The target is a bacterial deoxyuridine 5'-triphosphate nucleotidohydrolase, with this sequence: MSDVPSIKVPVQLEEGATLPQYQTAGAAGMDVTCTHDVVLQPGERASVGTGLRVMIPEGYEIQVRPRSGLAIRHGITMVNSPGTIDSDFRGEIKILMINLGSDVVTLSKGERIAQFVLAPVVRAELVITDALDETERGTGGFGSTGK

The starting design is a 67-residue minibinder: RDYSWEVEEFPDGDAVARLYWRDGDQRVLLELYFDKDEDFLASKTYVLRNGEYVLQNAYRLPAFREH

Predicted structure:
Amino acid sequence: MSDVPSIKVPVQLEEGATLPQYQTAGAAGMDVTCTHDVVLQPGERASVGTGLRVMIPEGYEIQVRPRSGLAIRHGITMVNSPGTIDSDFRGEIKILMINLGSDVVTLSKGERIAQFVLAPVVRAELVITDALDETERGTGGFGSTGK
Amino acid sequence: RDYSWEVEEFPDGDAVARLYWRDGDQRVLLELYFDKDEDFLASKTYVLRNGEYVLQNAYRLPAFREH
């Protein structure tokens, strides 16, 4: 049982894709798998397909989080961590991954490569100003002068 | 090489992967924090400026405690 609200997110699945699911009632995100084997040489970047296309509601994003096993055991990460999928994106979600380890790594079809977290976003209305209020944090304590 | 990585494990079971690479003209450090159950806790992104990695962005979940 959870007090966390849920929102419908329409999804199209390509052949070979797996619908992400929350593994537990308390999970913040859903594991996402790759649709093909991918070989990552040391230092190599690869765009890894998920076979998912989504219609994220306005006011939300899907945050893409790295998985511990890939990072801790193999030195593999996503180039943008965490990444963002905007609500108006309709293309196949692909994870740009990089192997920063010393060994060749094969991501097998169906392997969990990232986690998706649906999160609300707030739009900023920027207001130009000539002055900013001081804070205890300031500009990092370097004694900067205002201009 | 233009890339490397390292792992540090903390006594509480949390761990950090530190991942270094070059992105164009910039050298980047990404720290990824996970708890003992392999759940994501935080990420911090740094760029090398004048011999020091300078924090550019951090994303922390409420469960994350600085080490």

The site centers on the target's loop at Pro66 and Arg67, the helical stretch from Ser68 to His74, and the strand around Thr77. Pro42, Arg45 and Leu100 lie toward one side, and Gln63, Arg65 and Ser81 toward the other. The binder covers this surface with five strands and nearby loops.

Every structure here, and every verdict on whether binding rises, falls or holds, is computed rather than measured. Each mutant is made from the current lead, initially the starting design, and compared with it. Edited residues always belong to the binder, and the partners they touch belong to the target.

The first mutant changes tyrosine 3 to glutamate and phenylalanine 34 to leucine. Tyr3, in a loop, hydrogen-bonds to the backbone of Pro42 and rests against Pro42, Gly43 and Leu100. Phe34, on the third strand, touches Pro66, Arg67, Ser68, Ala71 and Ile72. With these edits, affinity will probably decrease. No reliable bound structure emerges. Both edits remove an aromatic ring from the interface, and either could be responsible.

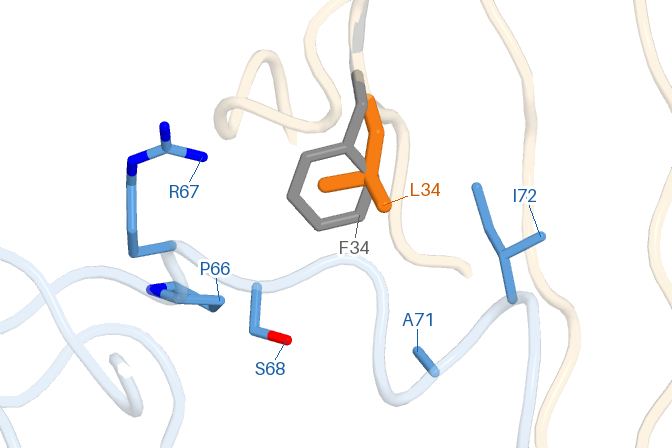
Phenylalanine 34 to leucine beside Pro66, Arg67, Ser68, Ala71 and Ile72, with the old side chain gray, the new one orange and target residues blue. The close-ups each come from a single predicted structure, whose polar contacts are dashed; only those that persist from model to model count as bonds in the text.

Next comes serine 43 to leucine, on the fourth strand, where the serine hydrogen-bonds to the backbone of Ser81. Modelled against the target, this mutant shows a large loss in affinity. Its placement is uncertain, but leucine has no hydroxyl to offer and may be too bulky so close to the target's main chain.

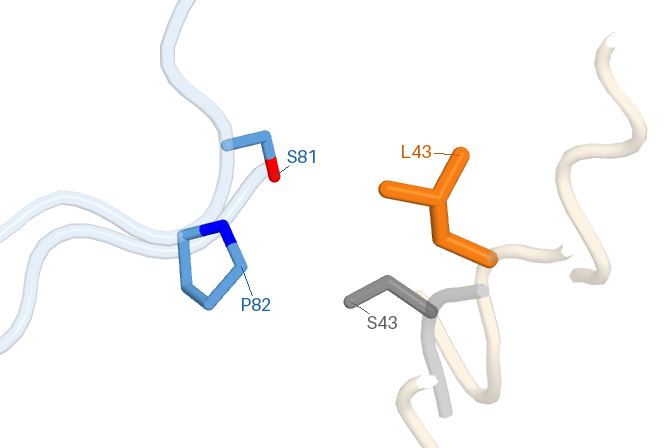
Serine 43 to leucine, with the target's Ser81 and Pro82.

Tyrosine 59 to phenylalanine alters a fifth-strand residue that hydrogen-bonds to Gln63 and Arg65 and lies against Gln63 and Pro82. Predicted binding is flat, and the lead stays. Phe59 gives up the hydrogen bonds but keeps the packing, suggesting that the hydroxyl adds little.

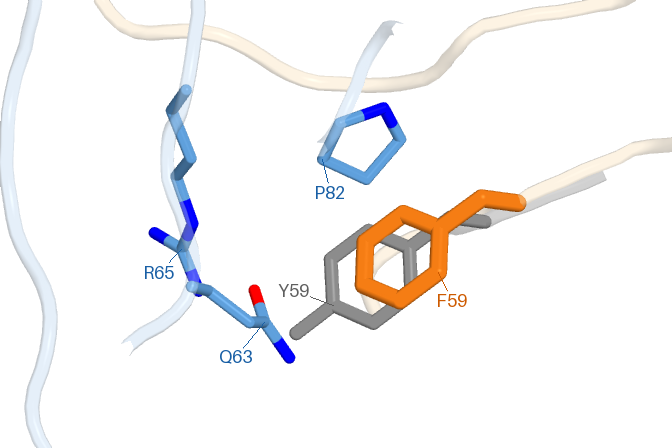
Tyrosine 59 to phenylalanine, with the target's Gln63, Arg65 and Pro82.

Alanine 17 to valine comes paired with phenylalanine 34 to glutamate. Ala17, on the second strand, meets Ala71, which is also part of the patch under Phe34. The thing to know about this pair is that it greatly weakens the predicted interaction. There is no dependable pose to inspect. Burying a carboxylate against proline, alanine and isoleucine is probably costly, though valine could also crowd Ala71.

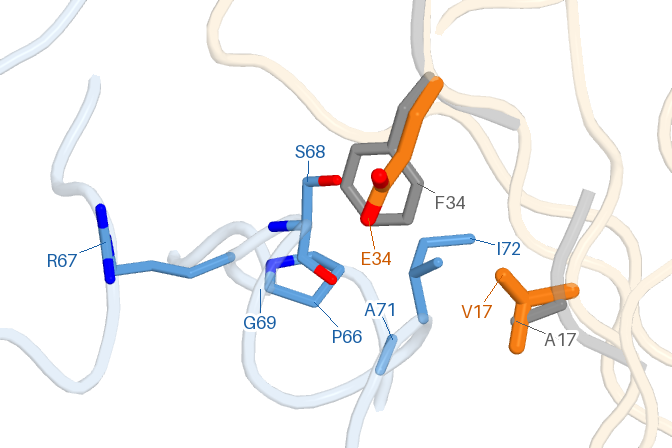
Phenylalanine 34 to glutamate and alanine 17 to valine, laid onto the earlier pose near the target's Pro66, Ala71 and Ile72.

Tyrosine 20 to glutamine changes a second-strand residue that only grazes Leu100. Against the target, this form is expected to perform on a par with the current lead, which remains in place. Gln20 is just as peripheral, which likely explains the tolerance. Elsewhere, the binder's Trp5 gains a hydrogen bond to the backbone of Ala71, while Tyr3 loses its bond to Pro42.

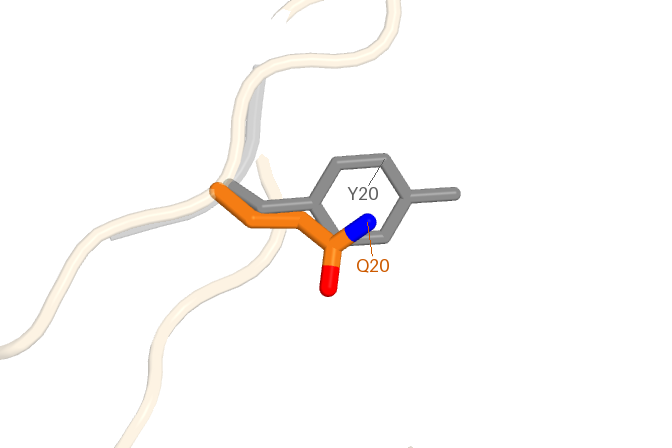
Tyrosine 20 to glutamine, with no target residue close enough to draw.

Another mutant combines leucine 19 to valine with tyrosine 59 to valine. Leu19, on the second strand, covers Gly75, Thr77 and Leu100, while Tyr59 sits at Gln63, Arg65 and Pro82. Computed affinity drops sharply. The complex cannot be modelled with confidence. Two separate patches receive shorter side chains at once, so the loss cannot be assigned to either.

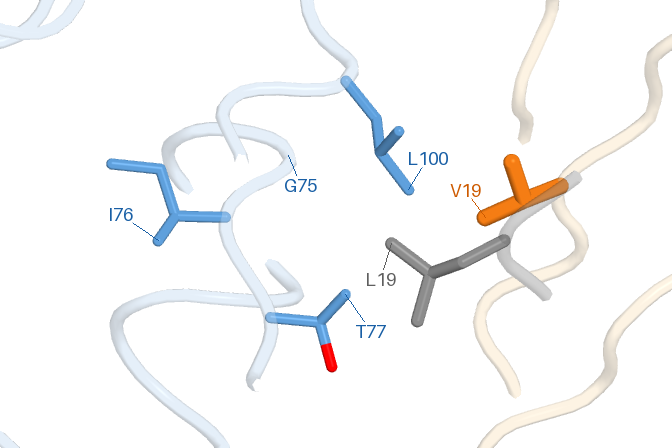
Leucine 19 to valine, with the target's Gly75, Ile76, Thr77 and Leu100.

Tyrosine 3 to phenylalanine is tested with leucine 32 to proline. Tyr3 lies over Pro42, Gly43 and Leu100, and Leu32, on the third strand, touches Pro66. Given these edits, affinity will probably fall a long way. No trustworthy pose results. Proline is the likelier culprit because it lacks the backbone NH that strand pairing uses, but it is not tested alone.

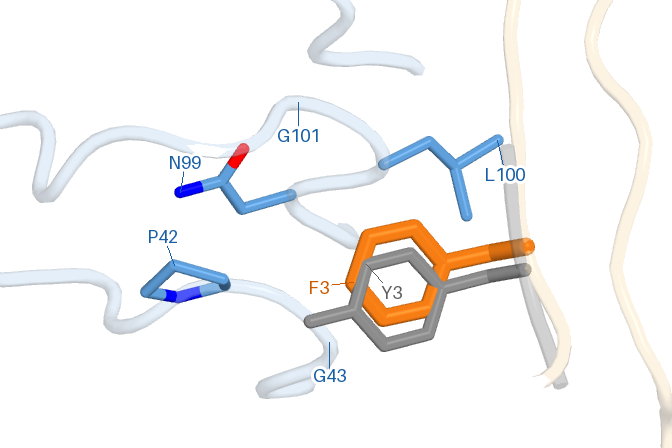
Tyrosine 3 to phenylalanine, with the target's Pro42, Gly43, Leu100 and Gly101.

Phenylalanine 40 to leucine affects a loop residue lying against Arg65 and Pro66. The calculation gives this mutant a loss in affinity. It leaves the binding geometry unresolved, but a flat ring suits both arginine and proline, and a branched leucine may cover them less well.

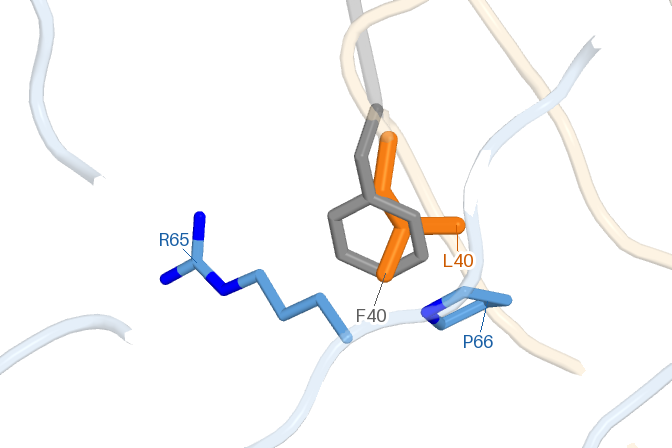
Phenylalanine 40 to leucine, with the target's Arg65 and Pro66.

Arginine 1 to lysine changes the binder's N-terminal residue, which just brushes Pro42. Binding is computed to be level, so the edit is not kept. Lys1 makes no lasting contact, and there was probably little to lose.

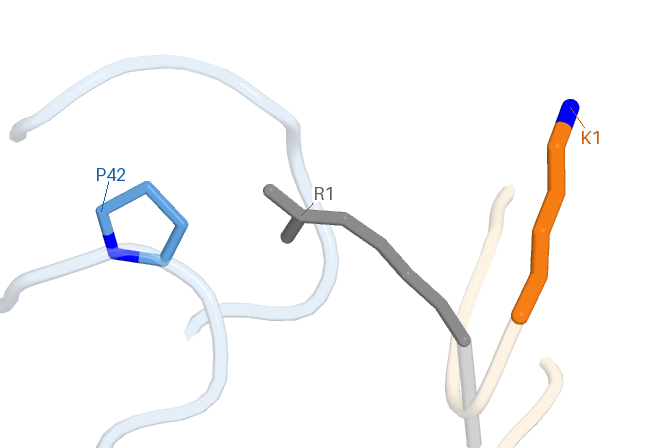
Arginine 1 to lysine, with the target's Pro42.

Leucine 19 to threonine comes with tyrosine 20 to methionine. Leu19 spans Gly75, Thr77 and Leu100, and Tyr20 skims Leu100. This pair leaves the predicted interaction essentially alone, and the lead is unchanged. Thr19 retains only Leu100, Met20 has no stable partner, and Trp5 again bonds to the backbone of Ala71. Leucine's extra reach seems to be worth little. Since threonine resembles valine in shape, this also casts suspicion on position 59 in the double-valine mutant.

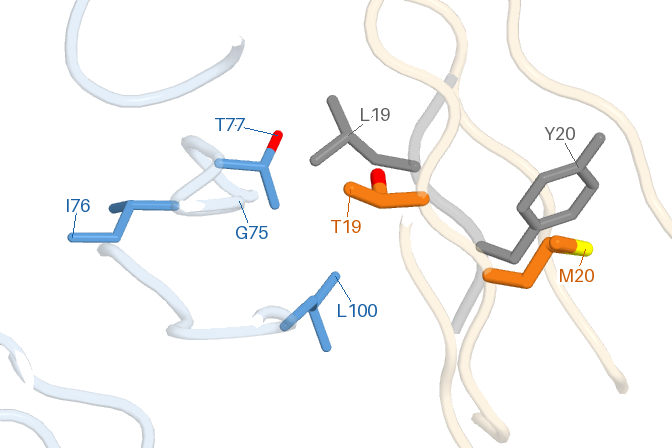
Leucine 19 to threonine and tyrosine 20 to methionine, with the target's Gly75, Ile76, Thr77 and Leu100.

Phenylalanine 34 to methionine is a lone edit to the residue touching Pro66 through Ser68, Ala71 and Ile72. This form is predicted to perform worse than the current lead. No convincing pose is found. Methionine is hydrophobic but flexible, so the patch may need the shape of a rigid ring.

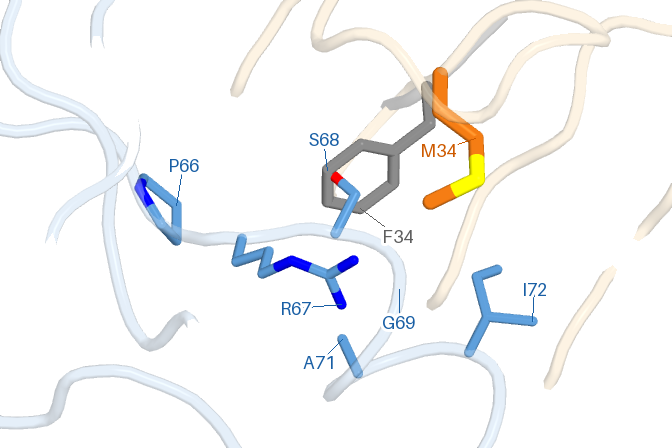
Phenylalanine 34 to methionine, with the target's Pro66 through Gly69, Ala71 and Ile72.

Phenylalanine 34 to tyrosine adds a hydroxyl to the ring on that same patch. The mutant's predicted affinity decreases steeply. Without a reliable structure we can only infer why: the hydroxyl may find neither room nor a hydrogen-bond partner. Being aromatic is apparently not enough here.

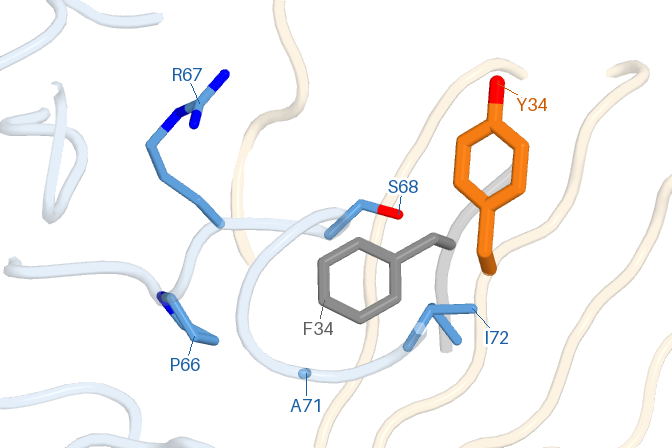
Phenylalanine 34 to tyrosine, laid onto the earlier pose beside the target's Pro66, Arg67, Ser68, Ala71 and Ile72.

Valine 16 to threonine accompanies phenylalanine 34 to leucine. Val16, on the second strand, makes glancing contact with Ile72, at the edge of Phe34's patch. With both edits, affinity will probably be much lower. The pose is again uncertain. The result fits the other replacements of Phe34, although Thr16 may contribute.

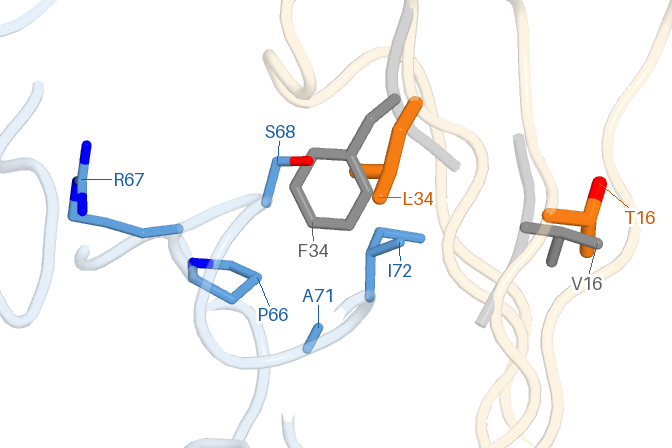
Phenylalanine 34 to leucine and valine 16 to threonine, laid onto the earlier pose near the target's Pro66, Ala71 and Ile72.

Aspartate 23 to glutamate lengthens a second-strand side chain that scarcely reaches Arg45. Modelled against the target, the mutant shows a gain in affinity and becomes the current lead. Glu23 forms a salt bridge with Arg45. The charge is unchanged, so the extra methylene probably helps by bringing the carboxylate within range.

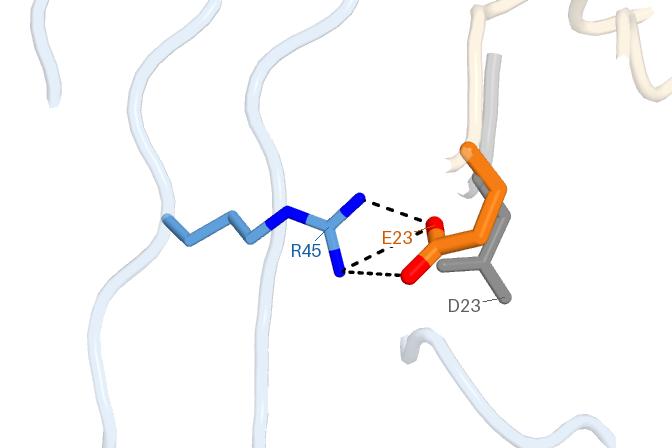
Aspartate 23 to glutamate, with the target's Arg45.

Tyrosine 3 to tryptophan enlarges the ring that covers Pro42, Gly43 and Leu100 and bonds to Pro42's backbone. Predicted binding holds steady, and the lead keeps its tyrosine. Trp3 preserves the packing and bonds to the backbone of Gly101 instead, apparently an even trade.

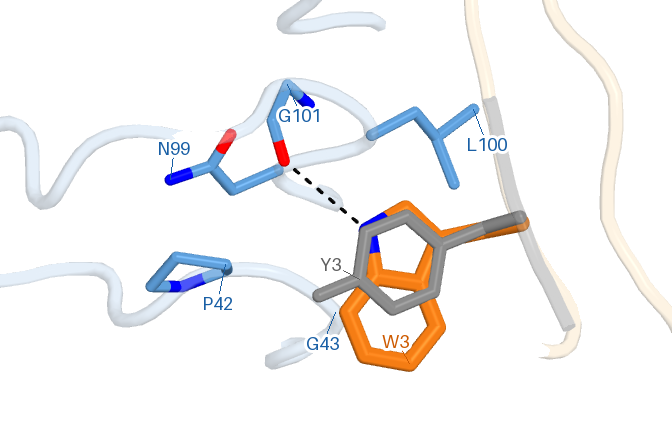
Tyrosine 3 to tryptophan, with the target's Pro42, Gly43, Leu100 and Gly101.

Serine 4 to aspartate is paired with leucine 30 to glutamine. Ser4, on the first strand, lightly touches Leu100, and Leu30, on the third, rests on Thr77 and Ser81. Together they strengthen the predicted interaction, and both are carried forward. Gln30 hydrogen-bonds to Thr77 and the backbone of Met78, while Asp4 stays marginal and Tyr3 loses its bond to Pro42. An amide plausibly suits these polar groups better than leucine does, but neither edit is isolated, so the credit remains uncertain.

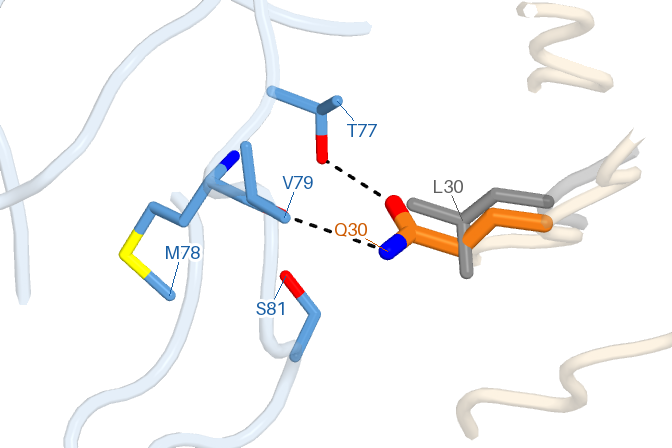
Leucine 30 to glutamine, with the target's Thr77, Met78, Val79 and Ser81.

Leucine 19 to phenylalanine revisits the residue over Gly75, Thr77 and Leu100. This form is expected to perform far better than the current lead, and replaces it. Phe19 keeps those partners and adds Ala71 and Ile76. Nearby, Tyr3 bonds to the backbone of Gly43, and Trp5 bonds to that of Ala71 while leaving Ile72. Glycine's missing side chain likely leaves room for a ring, filling space that neither leucine nor threonine occupies well.

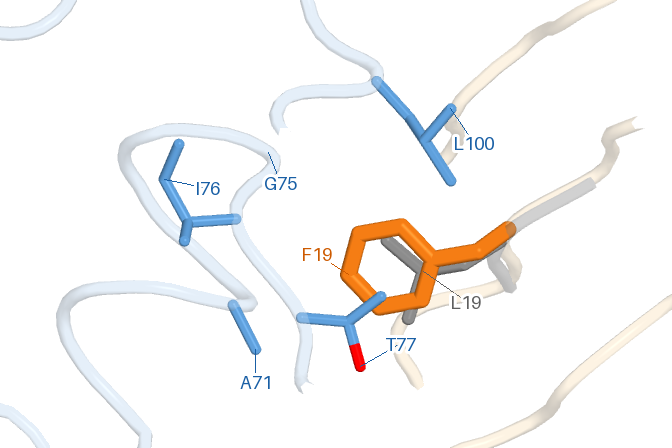
Leucine 19 to phenylalanine, with the target's Ala71, Gly75, Ile76, Thr77 and Leu100.

Tryptophan 21 to alanine shortens a second-strand residue that now lies against Ile98 and Leu100. Computed affinity decreases, so the tryptophan stays. Ala21 hardly reaches Leu100, and although Tyr3 regains its bond to Pro42, this seemingly cannot repay the lost hydrophobic cover.

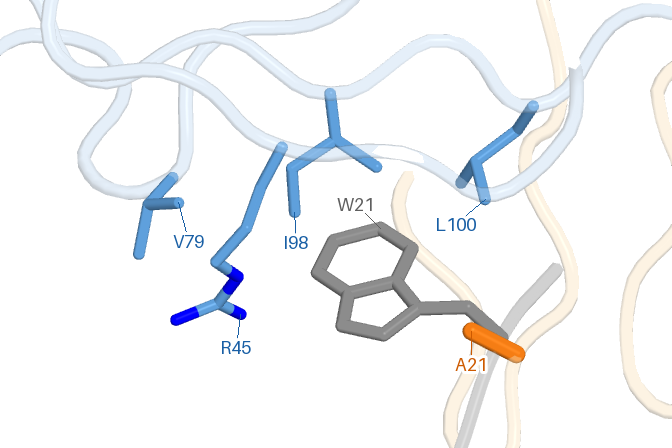
Tryptophan 21 to alanine, with the target's Arg45, Val79, Ile98 and Leu100.

Leucine 32 to methionine comes with leucine 61 to phenylalanine. Leu32 touches Pro66, and Leu61, in a loop, touches Arg65. With this pair, affinity will probably decrease greatly. Yet Met32 still meets Pro66, and Phe61 keeps Arg65 and adds Ala28. The contacts do not explain the loss or show which edit causes it.

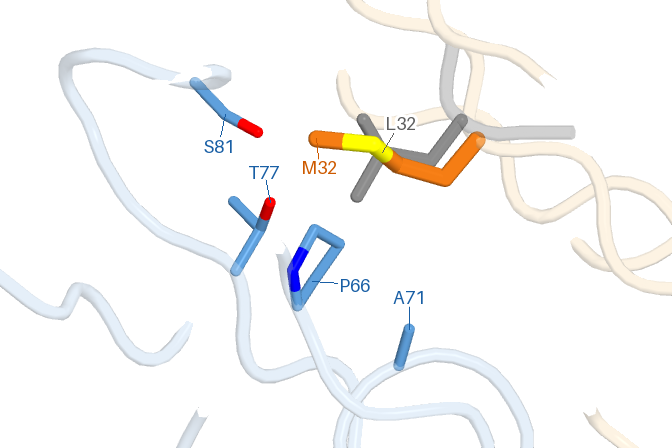
Leucine 32 to methionine, with the target's Pro66, Ala71, Thr77 and Ser81.

The best design overall carries Asp4, Phe19, Glu23 and Gln30. It has a confidently modelled interface and is predicted to bind far better than the start. Its sequence is: RDYDWEVEEFPDGDAVARFYWREGDQRVLQELYFDKDEDFLASKTYVLRNGEYVLQNAYRLPAFREH

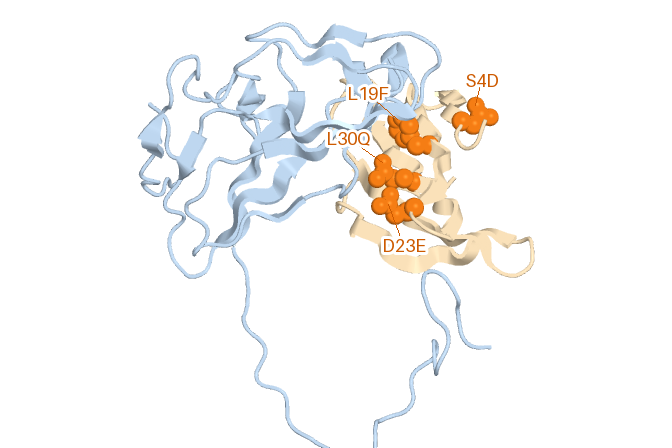
The final complex, with the target pale blue, the binder pale orange and side chains that differ from the start as orange spheres.

For this target, the predictions favor an aromatic core on the binder: Phe34 against Pro66 and the helical stretch, Phe19 over Gly75 and Thr77, Trp21 on Ile98 and Leu100, and Phe40 against Arg65 and Pro66. The binder's Trp5 also makes broad contact, though it is never varied. Position 3 accepts tyrosine or tryptophan, and position 59 tyrosine or phenylalanine, while positions 1 and 20 appear to matter little.

Around that core, they favor polar side chains sized to their partners: Glu23 to reach the target's Arg45, small Ser43 at the backbone of Ser81 and, less certainly, Gln30 for Thr77 and Met78. They argue against replacing Phe34, even with tyrosine, against shrinking Trp21 or Phe40, and against leucine at 43. Leu32 and Leu61 are best left in place, with the caution that both are changed only alongside another edit.